# Nanobody edits at the surface of sulfur reduction protein DsrE

The nanobody covers a patch of strands, helices and loops on sulfur reduction protein DsrE from Micrococcaceae, where nonpolar side chains lie among charged ones near the N-terminus.

Target sequence: MNHHLLLHLAGTGDGPQPNLEMAARIARNARAELPDWTIELVVQGPQVALLATGSELAQEVVSLVDAGFIVSACANSLRSAAVDGEGLAAGVRIVSAAVARLATAQMDGAAYIRV

Starting binder sequence: DVQLVESGGGLVQAGGSLRLSCAASGFTIISVFMYWGRQAPGKGREWVSDIYGKFGSTYYASSVKGRFTISRDNAKNTLYLQMNNLKPEDTALYYCVKLGKIGGYQYGAVWGQGTQVTVSS

Co-folded model of the target and the binder:
Amino acid sequence: MNHHLLLHLAGTGDGPQPNLEMAARIARNARAELPDWTIELVVQGPQVALLATGSELAQEVVSLVDAGFIVSACANSLRSAAVDGEGLAAGVRIVSAAVARLATAQMDGAAYIRV
Amino acid sequence: DVQLVESGGGLVQAGGSLRLSCAASGFTIISVFMYWGRQAPGKGREWVSDIYGKFGSTYYASSVKGRFTISRDNAKNTLYLQMNNLKPEDTALYYCVKLGKIGGYQYGAVWGQGTQVTVSS
């Protein structure tokens, strides 16, 4: 079974909680320490808007996908943020609900970290 | 060496169907993350669908959900995309992509050459 790490980014990113930019740094640091792991960033909540092609972080998102990270956007969150799924940065995948993706992956043996 | 070879594209009328294949070599598809993407003329690359994990969970872009079905044949190490009720806006070069290790200590994306799908109105 492949080793799989789920990094769950939820919330607004206000205060001491990591925002998307910090979550990307965490993912890259995890890759350095876990070289044979699949690493997936699951984005839930209003920060899904930063996954859009026009966002200030669009190039960082594309860079993550190009570096081999899985970036998953919660469909419910995209709808709440009025983000068109066709407007997402290249390679971002859509999961119907973040909690369902997280549960299914953990049943497949994934490690889970809320960032 | 890692290789991804797509096939099954072609010219089809709106409402028609095509089945795309992605034959993978150099790795076992069940153990890695792979997806179908596409690039329409004058547009950026777009994720379309993936299947991953031991339960074979599937995910689709909203524009194709209900019309496209992804599947895999682990014995043939091949990923499939069944495309039904095709529309002119589905016209694109379709790629399979492998994410993860590309060799040594390097990570990234490996792309197939792509297969052209053209849907006439």

All structures and effects on binding are computational predictions, not measurements. Numbering is sequential along each chain, with no antibody scheme. Edited residues always belong to the binder, and each variant is built from and compared with the baseline, the best design so far.

## Serine 31 to histidine, tyrosine 52 to methionine, lysine 101 to arginine, alanine 109 to proline

Initially, Ser31 (CDR1) and Tyr52 (CDR2) hydrogen-bond to target Asn2 and His4, respectively. In CDR3, Lys101 pairs with target Asp36, and Ala109 shares a backbone hydrogen bond with target Asp66.

Predicted affinity is higher, and all four edits enter the baseline. His31 bonds to target Met1's backbone, Met52 lies against target His4 and Ala105, and Pro109 meets target Ala67. Arg101 keeps the salt bridge and also reaches target Pro35. Added nonpolar contact may explain the gain, though no edit is isolated.

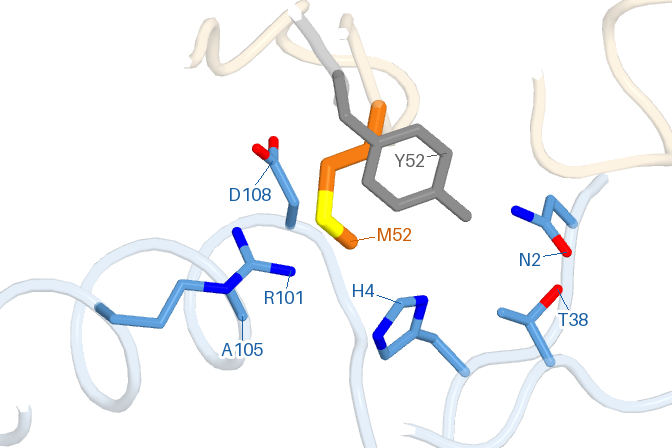
Tyrosine 52 to methionine near target His4 and Ala105, with the old side chain gray, the new one orange and target residues blue. Throughout, dashed lines are the polar contacts of just the one model drawn; the description keeps to bonds found in a majority of the models.

## Phenylalanine 33 to proline, methionine 52 to tyrosine

Phe33 (CDR1) rests on target His4, Thr38 and Ile70, sharing His4 with Met52. The variant ranks far worse and is dropped. It has no reliable bound model, but proline plausibly cannot cover the surface that the aromatic ring does.

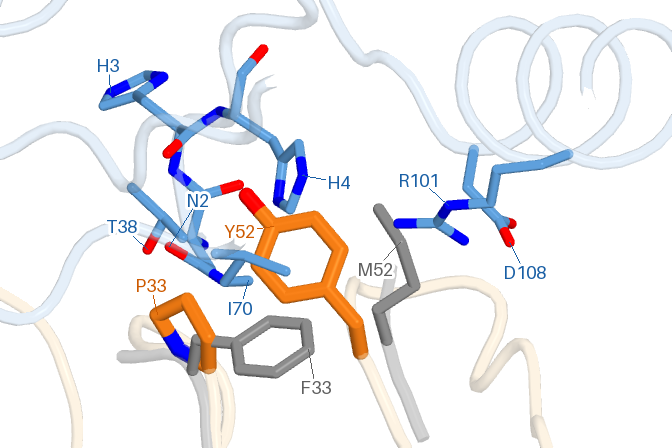
Methionine 52 to tyrosine and phenylalanine 33 to proline, overlaid on the baseline pose near target His4, Thr38 and Ile70.

## Phenylalanine 33 to leucine, glycine 53 to asparagine, lysine 54 to arginine, phenylalanine 55 to arginine

Phe33 covers target Ile70. In CDR2, Gly53 and Lys54 graze target Asp108, while Phe55 contacts target Met107 and Asp108. Computed binding goes down sharply, and the baseline stands. The binder's placement is uncertain, so contacts cannot explain the loss.

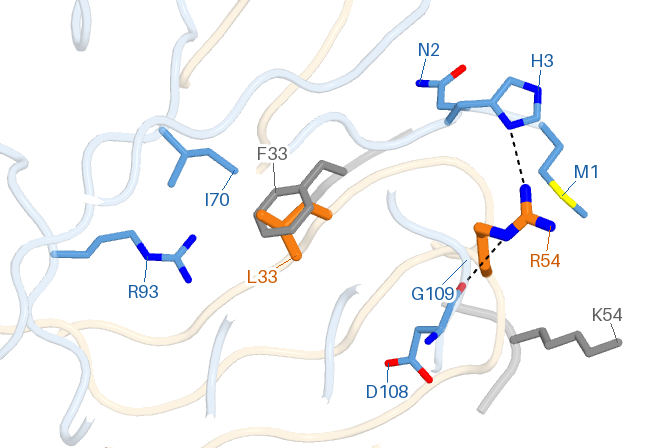
Phenylalanine 33 to leucine and lysine 54 to arginine, with target Met1, Ile70 and Asp108.

## Phenylalanine 55 to asparagine, glycine 56 to isoleucine, leucine 99 to phenylalanine, proline 109 to alanine

Phe55 and Gly56 border target Asp108. In CDR3, Leu99 touches target Gly68 and Ile70, and Pro109 touches target Ala67. Predicted affinity is much lower, and nothing is kept. No dependable pose emerges; crowding by the larger residues at 56 and 99 is one possibility.

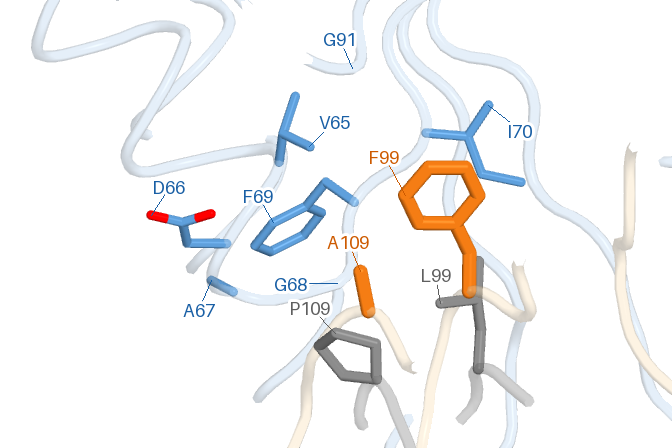
Leucine 99 to phenylalanine and proline 109 to alanine, with target Ala67, Gly68 and Ile70.

## Histidine 31 to serine, methionine 52 to tyrosine, serine 57 to tyrosine, leucine 99 to serine

His31 and Ser57 (CDR2) hydrogen-bond to target Met1 and Asp108, while Met52 and Leu99 lean on target His4 and Ile70, respectively. This combination ranks worse and is set aside.

Ser31 and Tyr52 recover their original bonds, Tyr57 trades target Asp108 for Thr104, and Ser99 bonds to target Gly68's backbone. These contacts apparently cannot offset the lost packing and Asp108 bonds.

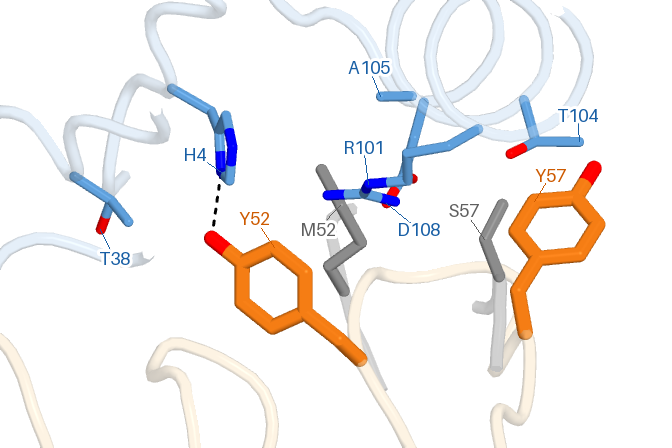
Methionine 52 and serine 57 to tyrosine, with target His4, Thr104 and Asp108.

## Histidine 31 to serine, phenylalanine 33 to tyrosine, glycine 56 to threonine, tyrosine 59 to glutamate

Tyr59 (CDR2) lies along target Arg93, Ile94 and Val95; His31, Phe33 and Gly56 adjoin target Met1, His4 and Asp108, respectively. Computed binding goes down, leaving the baseline unchanged.

Glu59 retains only target Val95, Tyr33 retains only target Ile70, and binder Met52 shifts onto target Arg101. Uncovering target His4 may contribute.

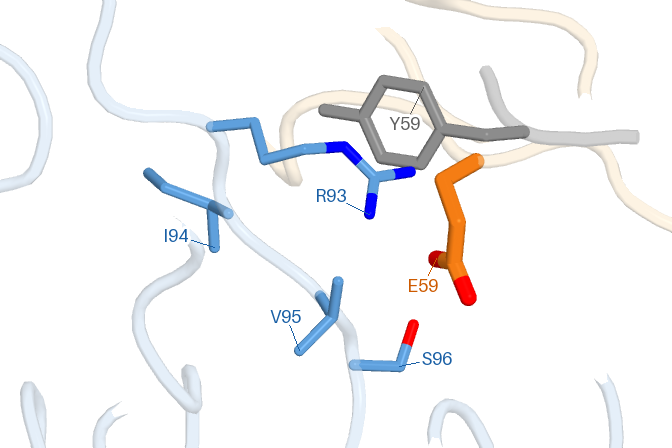
Tyrosine 59 to glutamate, with target Arg93, Ile94 and Val95.

## Methionine 52 to tryptophan, phenylalanine 55 to lysine, serine 57 to lysine, tyrosine 107 to tryptophan

The three CDR2 residues span target His4, Ala105, Met107 and Asp108, while Tyr107 (CDR3) sits against target Arg31 and Pro35. The variant ranks far worse and is discarded. Without a trustworthy pose, excess tryptophan bulk is only a guess at the cause.

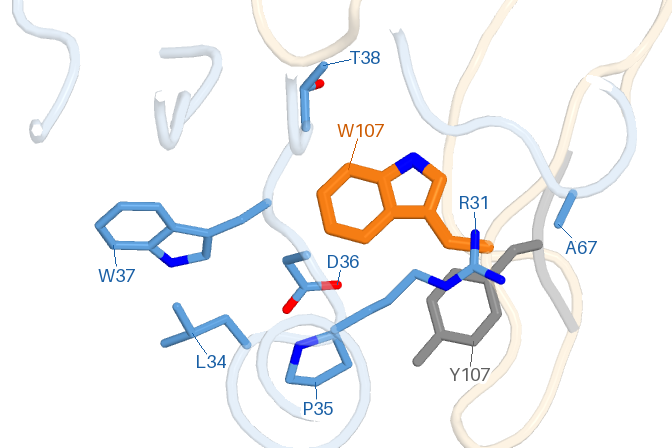
Tyrosine 107 to tryptophan, overlaid on the baseline pose near target Arg31 and Pro35.

## Isoleucine 30 to tyrosine, methionine 52 to lysine

Ile30 (CDR1) pairs its backbone with target Asn2, and Met52 contacts target His4 and Ala105. Predicted affinity is lower, so neither edit stays. Tyr30 finds no stable partner, and Lys52 hydrogen-bonds to target His4 in place of packing. A charged tip probably suits this site less than methionine's nonpolar one.

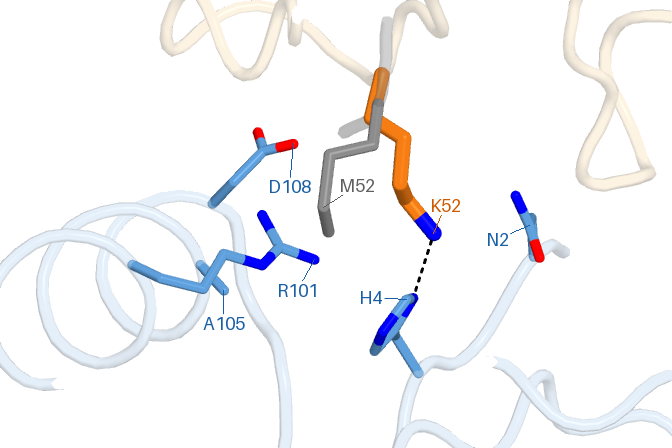
Methionine 52 to lysine, with target His4 and Ala105.

## Methionine 52 to tyrosine, arginine 101 to histidine

Met52 bridges target His4 and Ala105, and binder Arg101 forms a salt bridge with target Asp36. The pair ranks worse and is not retained.

Tyr52 contacts target Asn2 and His4 but misses Ala105, and His101 replaces the salt bridge with a hydrogen bond. Binder Phe55 and Ser57 also lose backbone bonds to target Asp108. Any of these losses could matter.

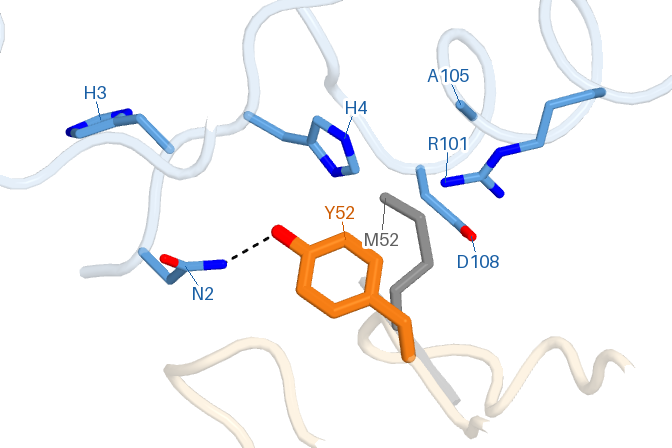
Methionine 52 to tyrosine, with target Asn2, His4 and Ala105.

## Phenylalanine 33 to asparagine, glycine 56 to arginine, serine 57 to aspartate, tyrosine 107 to asparagine

Phe33 and Tyr107 cover patches around target Ile70 and Pro35, while Gly56 and Ser57 face target Asp108. Computed binding goes down steeply, and the baseline holds.

Asn33 hydrogen-bonds to target Thr38, Arg56 and Asn107 make no lasting contact, and Asp57 sits near target Asp108. Lost aromatic packing and repulsion between the acids likely both contribute.

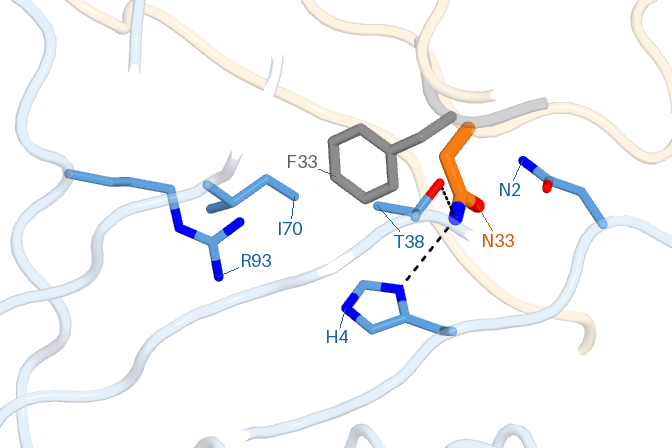
Phenylalanine 33 to asparagine, with target His4, Thr38 and Ile70.

## Histidine 31 to phenylalanine, glycine 56 to asparagine, arginine 101 to leucine, tyrosine 107 to valine

His31 bonds to target Met1, Gly56 skims target Asp108, and binder Arg101 and Tyr107 share target Pro35. Predicted affinity is far lower, and the edits are dropped. The pose is unresolved, although leucine cannot preserve the salt bridge to target Asp36, which may matter.

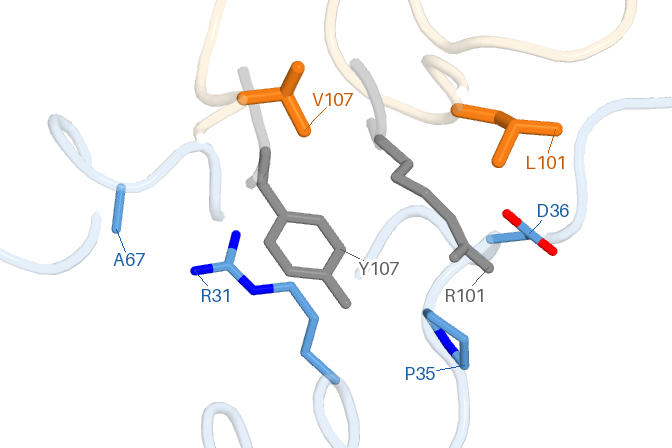
Arginine 101 to leucine and tyrosine 107 to valine, overlaid on the baseline pose near target Arg31, Pro35 and Asp36.

## Methionine 52 to tyrosine, tyrosine 59 to glutamine

Met52 touches target His4 and Ala105, while Tyr59 covers target Arg93 through Val95 and bonds to Ile94's backbone. Ranking far worse, the variant is not adopted. No reliable complex shows why, though both edits add polarity at packing sites.

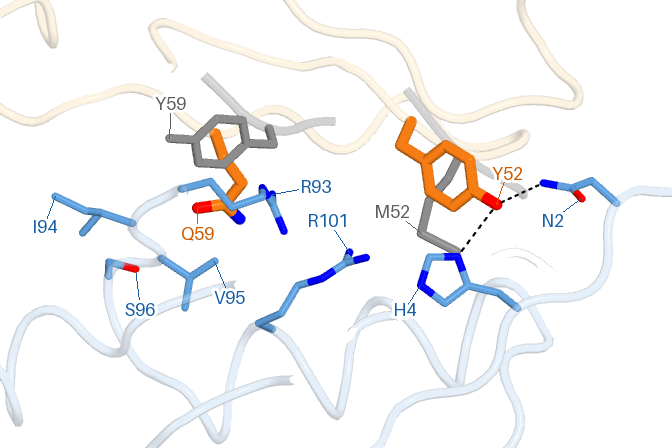
Methionine 52 to tyrosine and tyrosine 59 to glutamine, with target His4, Arg93 and Val95.

## Isoleucine 29 to phenylalanine, phenylalanine 55 to arginine, isoleucine 102 to serine, glycine 108 to lysine

Ile29 (CDR1) and Ile102 (CDR3) lack stable target contacts. Phe55 rests on target Met107 and Asp108, and Gly108 (CDR3) brushes target Asp66 through Gly68. Computed binding goes up, and all four edits carry forward.

Phe29 and Ser102 remain unengaged, Arg55 only grazes target Met107 and Asp108, and Lys108 skims target Asp66. These contacts do not explain the gain, though longer-range attraction to the target's aspartates is possible.

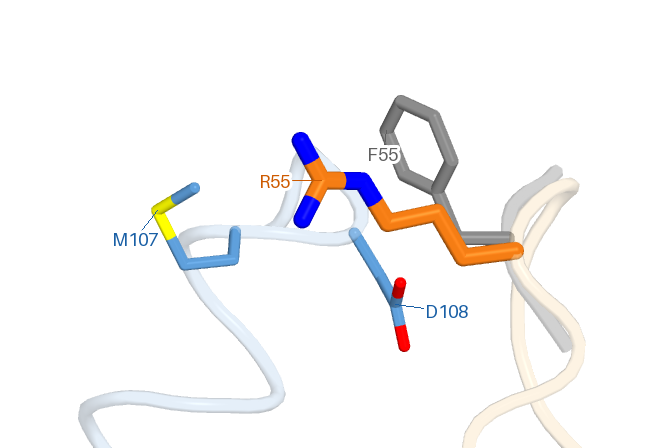
Phenylalanine 55 to arginine, with target Met107 and Asp108.

## Histidine 31 to serine, methionine 52 to tyrosine, arginine 55 to phenylalanine, arginine 101 to lysine

These edits restore starting residues at positions touching target Met1, His4, Asp108 and Asp36, respectively. Predicted affinity is much lower, so the baseline remains. The binder cannot be placed with confidence. The replaced residues appear to matter as a group, but their shares are unknown.

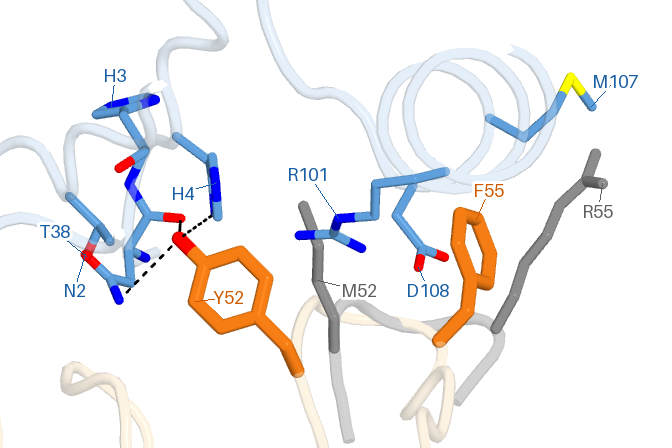
Methionine 52 to tyrosine and arginine 55 to phenylalanine, with target His4, Met107 and Asp108.

## Tyrosine 59 to valine, glycine 104 to lysine

Tyr59 spans target Arg93 through Val95, whereas Gly104 (CDR3) has no steady partner. The variant ranks better and becomes the baseline.

Val59 touches only target Arg93, Lys104 stays unengaged, and binder Ser57 regains its backbone bond to target Asp108. Valine may suit this site better than polar glutamate or glutamine, but the added positive charge could equally be responsible.

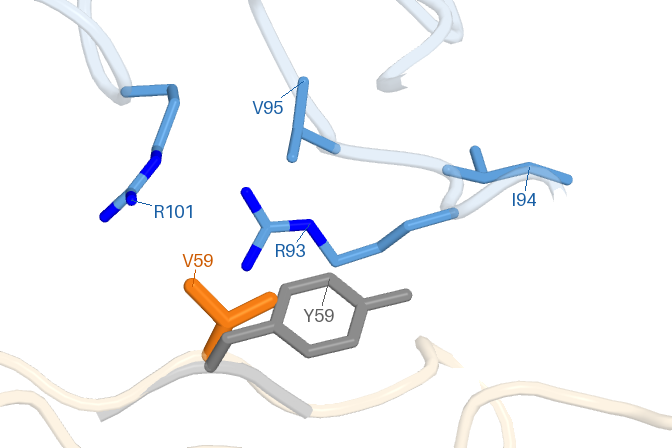
Tyrosine 59 to valine, with target Arg93, Ile94 and Val95.

## Methionine 52 to aspartate, serine 57 to aspartate, tyrosine 107 to phenylalanine, proline 109 to glutamate

Met52 and Ser57 both contact target Asp108, Tyr107 meets target Arg31 and Pro35, and Pro109 now rests on target Asp66 and Gly68. Computed binding goes down heavily, and the edits are discarded. No credible pose results, but placing acids beside the target's aspartates plausibly causes repulsion.

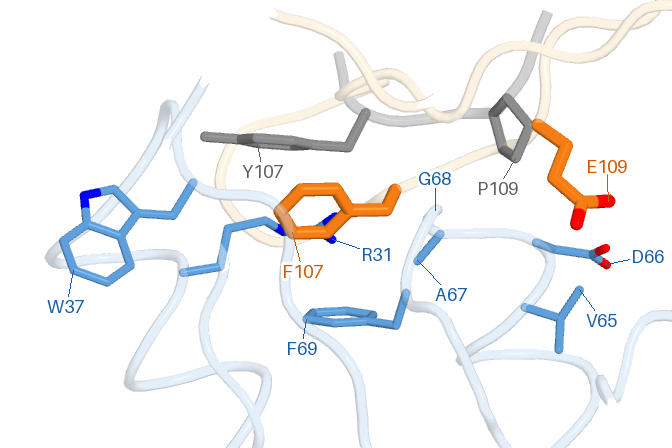
Tyrosine 107 to phenylalanine and proline 109 to glutamate, overlaid on the baseline pose near target Arg31, Asp66 and Gly68.

## The resulting design and what the predictions favor

The best design is the baseline reached with tyrosine 59 to valine and glycine 104 to lysine. It also carries Phe29, His31, Met52, Arg55, Arg101, Ser102, Lys108 and Pro109. It ranks far better than the start, with a confidently predicted interface.

Final binder sequence: DVQLVESGGGLVQAGGSLRLSCAASGFTFIHVFMYWGRQAPGKGREWVSDIMGKRGSTVYASSVKGRFTISRDNAKNTLYLQMNNLKPEDTALYYCVKLGRSGKYQYKPVWGQGTQVTVSS

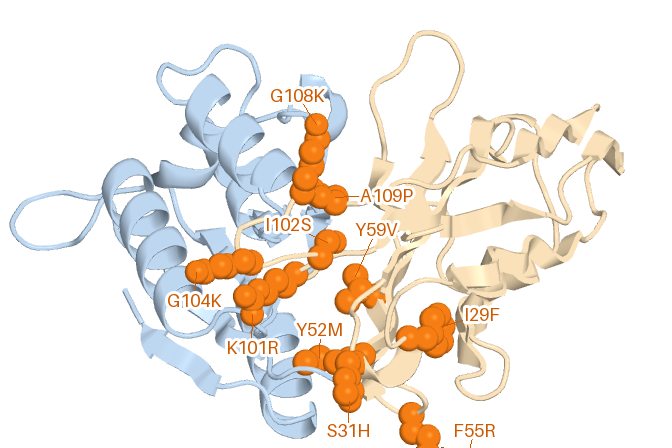
The final complex, with the target pale blue, the binder pale orange and side chains that differ from the start as orange spheres.

Because edits always come in groups, preferences at single positions are inferences. The predictions favor a nonpolar center, with binder Phe33 over target His4, Thr38 and Ile70, and flexible Met52 against target His4 and Ala105. Binder Leu99 and framework Trp47 also cover target Ile70, while compact Val59 meets target Arg93. Nearby, binder Tyr107 lays its ring against target Arg31 and Pro35, and Pro109 fits against target Asp66 and Gly68.

Around this center, they favor complementary polar groups. Binder Arg101 pairs with target Asp36, and small Ser57 hydrogen-bonds to target Asp108. The unedited binder residues Asp50 and Lys43 pair with target Arg93 and Glu86. Extra positive charge at binder positions 55, 104 and 108 accompanies gains, although not every variant with added positive charge improves.

The predictions disfavor replacing binder Phe33 or Tyr107, aromatic or charged residues at 52, bulky or acidic ones at 57, glutamate or glutamine at 59, and losing arginine at 101. Every variant that introduces an acidic side chain has lower predicted affinity.